The starting design was a 63-residue minibinder with three helices, modelled against a Sphingobacteriaceae sensor of an ECF-type sigma factor.

Target: MKKWIFSTLLYLSVFVTVPAAAQHENKHIDAVKIEFLTKKLDLSPEEAQKFWPVYHNYQREMISIFKERRRARQLQKEANTPPDELKFETRILETKKRYRKEFQDVLPAQKADLVFPAEREFREWLINQLRERRQHP

Starting binder: NILSFFSEEMIELLIELIDFIEEGGNGDDDDDDEEAMEELIKELKSFFEDDDDFIYLLYILLD

Backbone model:
Amino acid sequence: MKKWIFSTLLYLSVFVTVPAAAQHENKHIDAVKIEFLTKKLDLSPEEAQKFWPVYHNYQREMISIFKERRRARQLQKEANTPPDELKFETRILETKKRYRKEFQDVLPAQKADLVFPAEREFREWLINQLRERRQHP
Amino acid sequence: NILSFFSEEMIELLIELIDFIEEGGNGDDDDDDEEAMEELIKELKSFFEDDDDFIYLLYILLD
């Protein structure tokens, strides 16, 4: 009697979560990045709670610039005109300079100054994980 | 298992793209190299239903 109700509820819960997990691939990579950077920067729980909202705002702005740059490169290749790369490089640098100050507002200066180096280390670490997975599937 | 969410085929394509960028930056035939890279990117895109997920991964690896 009640076993069938529990089995149905459990089956529906599993079914619903599988599609959501399949459509949120960046959520898993972002979780790995959060764990990596939190450890690399030695963030306390309080520091992490202040830092991550700021970092995610920075990341959203950088991704927006990255998308716009890719679109601009495709359009200018089709029009056979040189792309305006200096415009995008300036926007990227200005964004990083602004967020460096914002990181300094929420972290001790020593940790804030390591955010961009730690980002580079995460990229290198991720690439190495991909290459190791290929060798040891 | 950090990369359990990637299929073996997707991992191979990601590695090819990374290798291409690391070698292709030496300035050989730019038109052929750029077309080959865009073919890899296009094939990688087919593994994602959400373009935002695909763009996020490209951003992490290329920027």

The binder's opening loop and first helix lay along the target's C-terminal helix, around L130, R131 and R134. Its second helix offered glutamates to target R70 and K77, and its third sat against a largely hydrophobic surface including target I29, I63, F66 and F122. Every structure and every verdict on binding here was computed, not measured. Mutations were made in the binder, each time on the best design so far, called the template.

The first design combined E12L and L14F. E12 had formed a salt bridge with target R134, and L14 had rested on target L130. The predicted effect was negative. The new leucine still touched R134 but could not pair with its charge, while the phenylalanine only grazed L130. Either could have contributed.

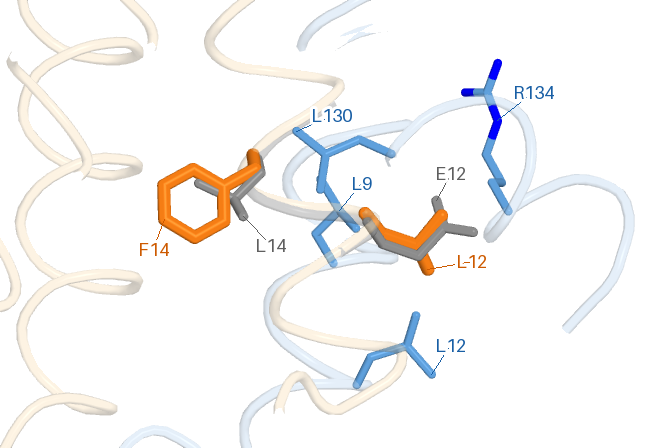
E12L and L14F near target L130 and R134, with the old binder laid onto the new pose (old side chains gray, new ones orange, target residues blue). In every panel, a dashed line is a polar contact in that particular model; only those that persist from model to model count as bonds in the text.

E34D and D52S altered acids that paired with target K77 and K67, respectively. The ranking was essentially unchanged, and the template stayed. The shorter aspartate scarcely reached K77 and the serine found no stable partner, suggesting that neither salt bridge mattered much.

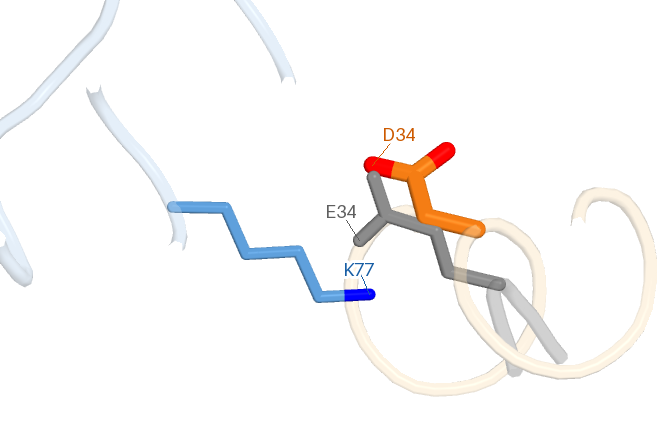
E34D beside target K77.

Next came F5R and I41P, at residues that had leaned on target H28 and R70. This design ranked worse. The arginine found a salt bridge with target E25 in place of the H28 contact, and the proline nearly lost R70. Proline may also have disturbed the second helix, since it lacks a backbone amide hydrogen.

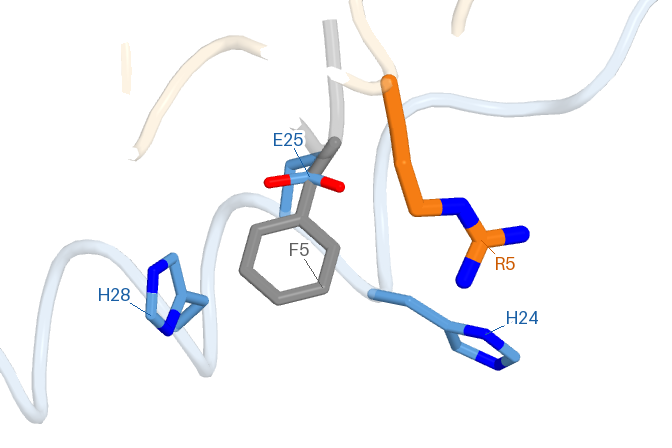
F5R with target H24, E25 and H28.

I2V and I15V each removed a methylene group. I2 had touched target V32 and W125, while I15 lay among target L130, R131 and R134. The pair came out ahead in the prediction and became the template. V2 kept W125, V15 kept all its neighbours, and binder L3 gained target L126. Smaller side chains may have let this end settle more closely, although the contacts give no clear explanation. Binder E12 lost its salt bridge here, so that pairing appeared dispensable.

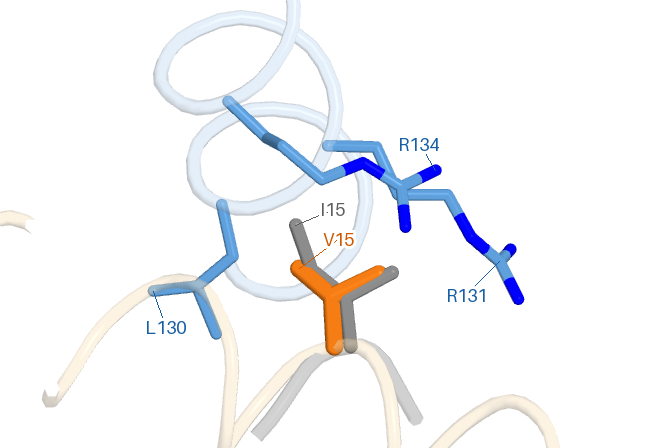
I15V among target L130, R131 and R134.

In the third helix, Y56D was paired with Y59F. Y56 had contacted target I29, D30, Q59 and I63, hydrogen bonding to D30 and Q59, and Y59 had covered target M62, I63 and F66. The result was a large predicted loss. The aspartate gave up I29 and brought a negative charge close to D30, while the phenylalanine lost I63. Repulsion and poorer hydrophobic cover were plausible causes, though the mutations were not separated.

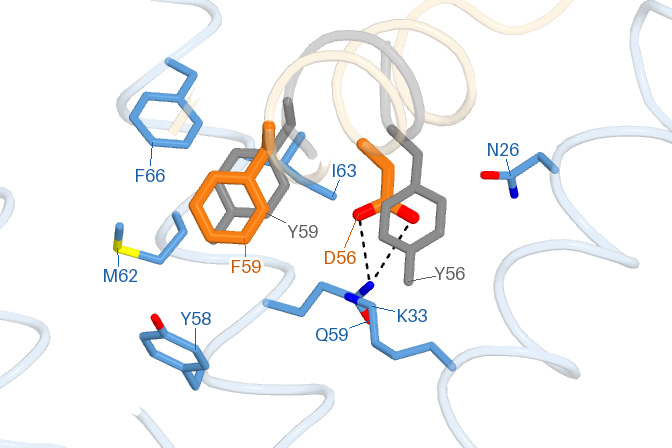
Y56D and Y59F with target residues including Q59, M62, I63 and F66.

E22Y and E38W put aromatics in place of glutamates paired with target R131 and R70. The prediction hardly moved, and the template was retained. The tyrosine lay on target I127 and the tryptophan on target Q74, while binder E23 took over the bridge to R131. The new contacts may simply have offset the old.

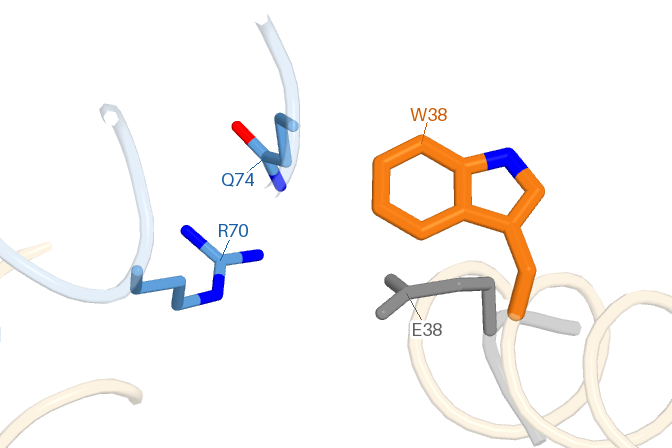
E38W near target R70 and Q74.

L14M and I18L changed the first helix where it met target L130 and I127, respectively. This design came out behind in the prediction. Both contacts survived and L18 also reached L130, but the pose shifted, and binder L3 lost target L126, L130 and its backbone hydrogen bond to R133. Side-chain shape here seemed to influence how the opening loop was seated.

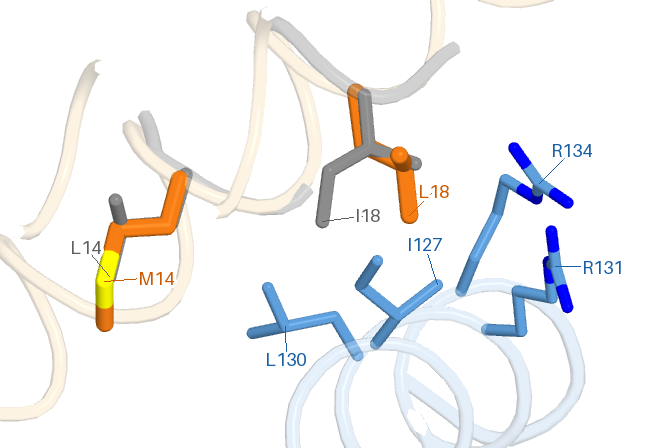
L14M and I18L near target I127 and L130, with the old binder laid onto the new pose.

I55R and I60T followed. I55 had rested against target F66 and K67, and I60 against target F122, with a backbone hydrogen bond to R123. The predicted effect was strongly negative. No reliable bound structure emerged, so new contacts could not be read. Probably the hydrophobic face suffered from the added polarity, particularly with an arginine near K67.

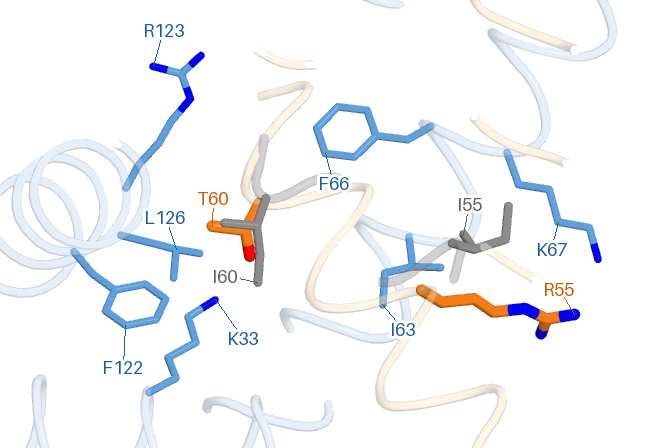
I55R and I60T with target residues including F66, K67, F122 and R123.

Y56L and L61P replaced the tyrosine lying between target I29 and I63 and a leucine whose backbone bonded to target R123. The design ranked far worse. Its placement on the target was too uncertain to interpret. A proline could have distorted the end of the helix and that backbone bond, but this pair alone could not assign blame.

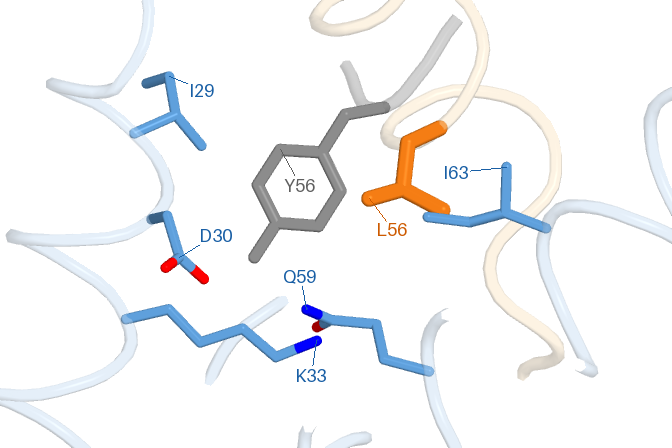
Y56L near target I29, D30, Q59 and I63, with the variant laid onto the earlier design's pose.

L3S and L58A trimmed two leucines, the first touching target L126, Q129 and L130, the second target F66. There was a predicted loss. The serine preserved the backbone hydrogen bond to target R133 but left the leucine's other partners, while the alanine still touched F66. Less buried hydrophobic surface was the likely cost.

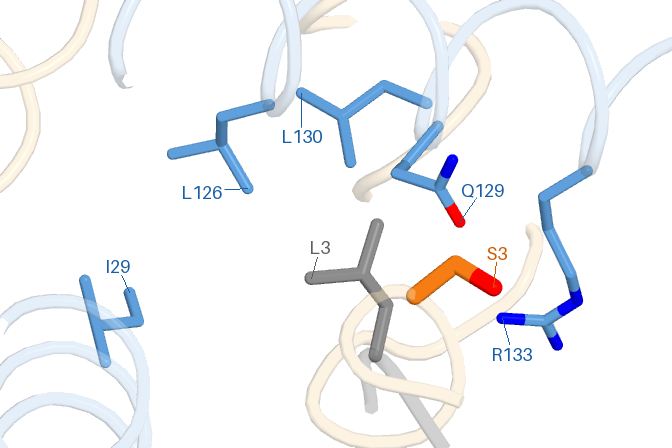
L3S with target L126, Q129, L130 and R133.

Y56L was then combined with D53N. D53 had only brushed target N26 and K27, and Y56 still spanned target I29, D30, Q59 and I63. A predicted gain made this the new template. The asparagine settled against N26 and K27 and hydrogen bonded to the N26 backbone, plausibly because its amide can donate a bond where aspartate cannot. L56 kept the tyrosine's neighbours without its hydrogen bonds, and binder I18 and I55 gained target L130 and I63, respectively. Since leucine was acceptable here, L61P became the likelier cause of the earlier collapse.

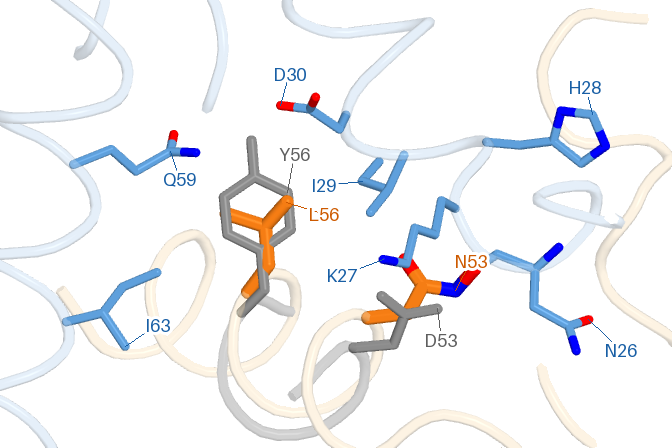
D53N and Y56L with target residues including N26, K27, I29 and I63.

N53G and L58V changed the asparagine bonded to target N26 and the leucine on target F66. This design fell far behind in the prediction. Glycine hardly touched N26, valine made no lasting contact, and binder I55 also lost F66. Both new residues are poor helix formers, so a less stable third helix may have compounded the lost contacts.

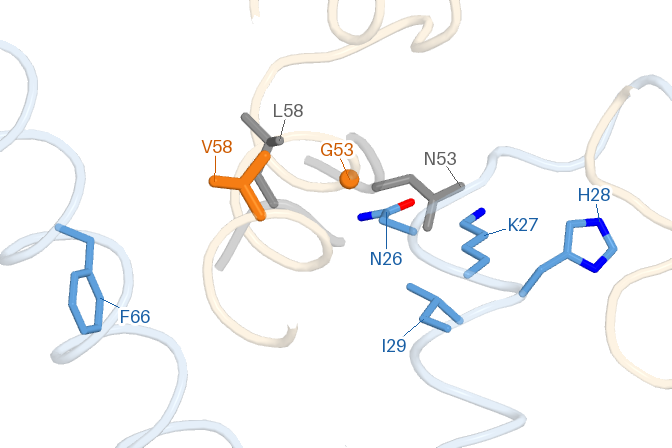
N53G and L58V near target N26, K27 and F66.

I55Y and L56Y placed tyrosines side by side. I55 had touched target I63, F66 and K67, and L56 target I29, D30, Q59 and I63. The pair ranked worse. Y56 regained its hydrogen bond to D30, but Y55 lacked the I63 contact and binder I18 left target L130. The rings may have been too bulky for close seating.

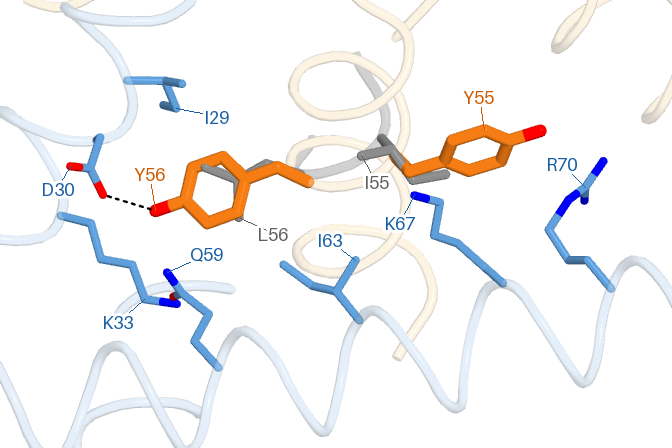
I55Y and L56Y with target residues including I29, D30, I63 and K67.

Another design joined E35D, at a residue on the fringe of target K77, to L56Y in the patch around target I29 and I63. The predicted effect was negative. This was despite a new salt bridge from D35 to K77 and hydrogen bonds from Y56 to target D30 and Q59. Binder I55 lost I63 and I18 lost target L130, suggesting that those hydrophobic contacts were worth more.

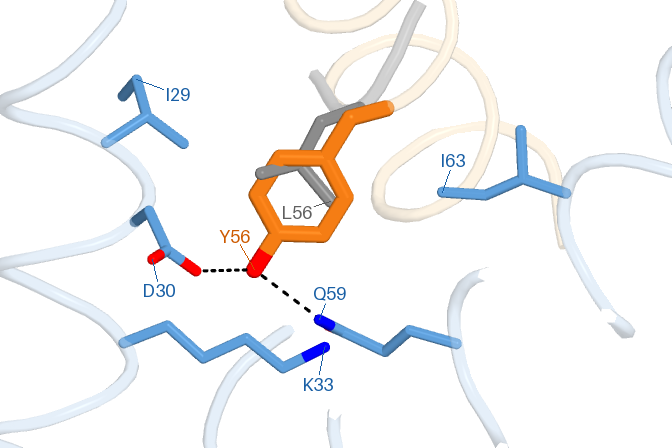
L56Y among target I29, D30, K33, Q59 and I63.

I18V shortened the residue on target I127 and L130, alongside L56Y at the same I29 and I63 patch. This, too, gave a predicted loss. V18 held only I127, Y56 bonded to target D30, and binder I55 again left I63. Tyrosine had now accompanied a loss with three different partners, which pointed to leucine as the better fit in this template, although L56Y was never tried alone.

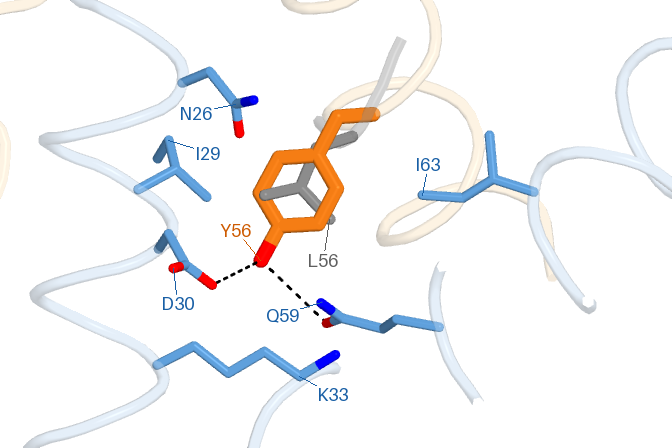
L56Y with target residues including N26, I29, D30 and I63.

E34I and I60L altered the glutamate paired with target K77 and the isoleucine against target F122 and R123. The design ranked much worse. I34 barely reached K77, while L60 kept F122 and the backbone hydrogen bond but no longer packed against R123. Since the K77 bridge had been lost harmlessly before, the shape of residue 60 was the stronger suspect, though an exposed isoleucine at 34 could also have hurt.

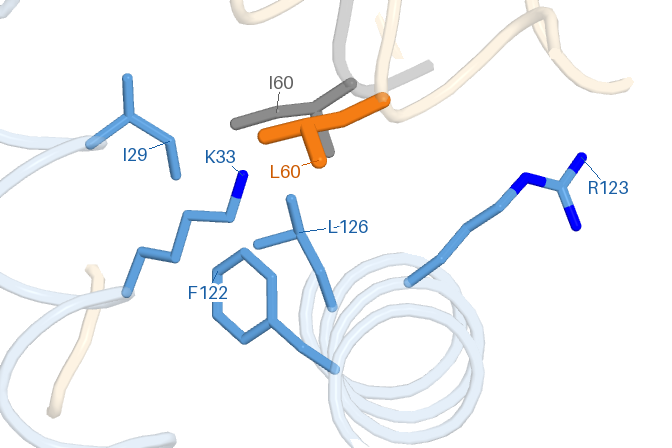
I60L near target F122, R123 and L126.

The best design overall carried I2V, I15V, D53N and Y56L. It ranked better than the start, and its interface was predicted with confidence.

Final binder: NVLSFFSEEMIELLVELIDFIEEGGNGDDDDDDEEAMEELIKELKSFFEDDDNFILLLYILLD

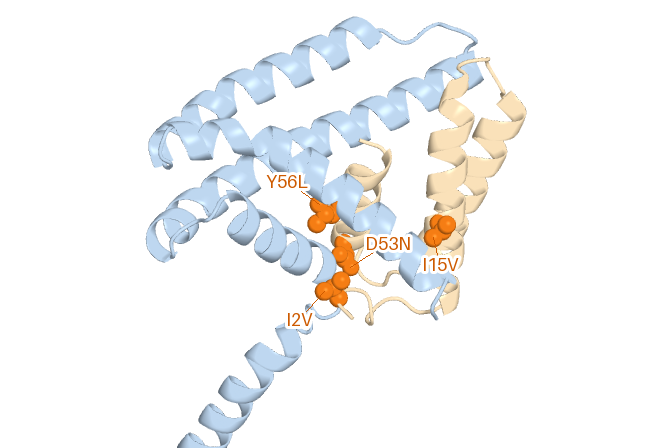
The final complex, with the target pale blue, the binder pale orange and side chains that differ from the start as orange spheres.

The predictions favor a binder that covers two hydrophobic regions of this target with closely fitting side chains, though paired mutations leave individual contributions uncertain. In the third helix, they favor I55, L56, L58, Y59 and I60 against target I29, I63, F66 and F122, with N53 bonding to the backbone of target N26 and L61 bonding through its own backbone to target R123. Along the target's L126 to R134 stretch, they favor binder L3, L14 and I18, with compact valines at 2 and 15. Salt bridges to target K67, R70 and K77 appear negotiable. The things to avoid are prolines or glycine in the contacting helices, an acid facing target D30, polar replacements on the hydrophobic faces, and extra hydrogen bonds or salt bridges gained at the expense of packing.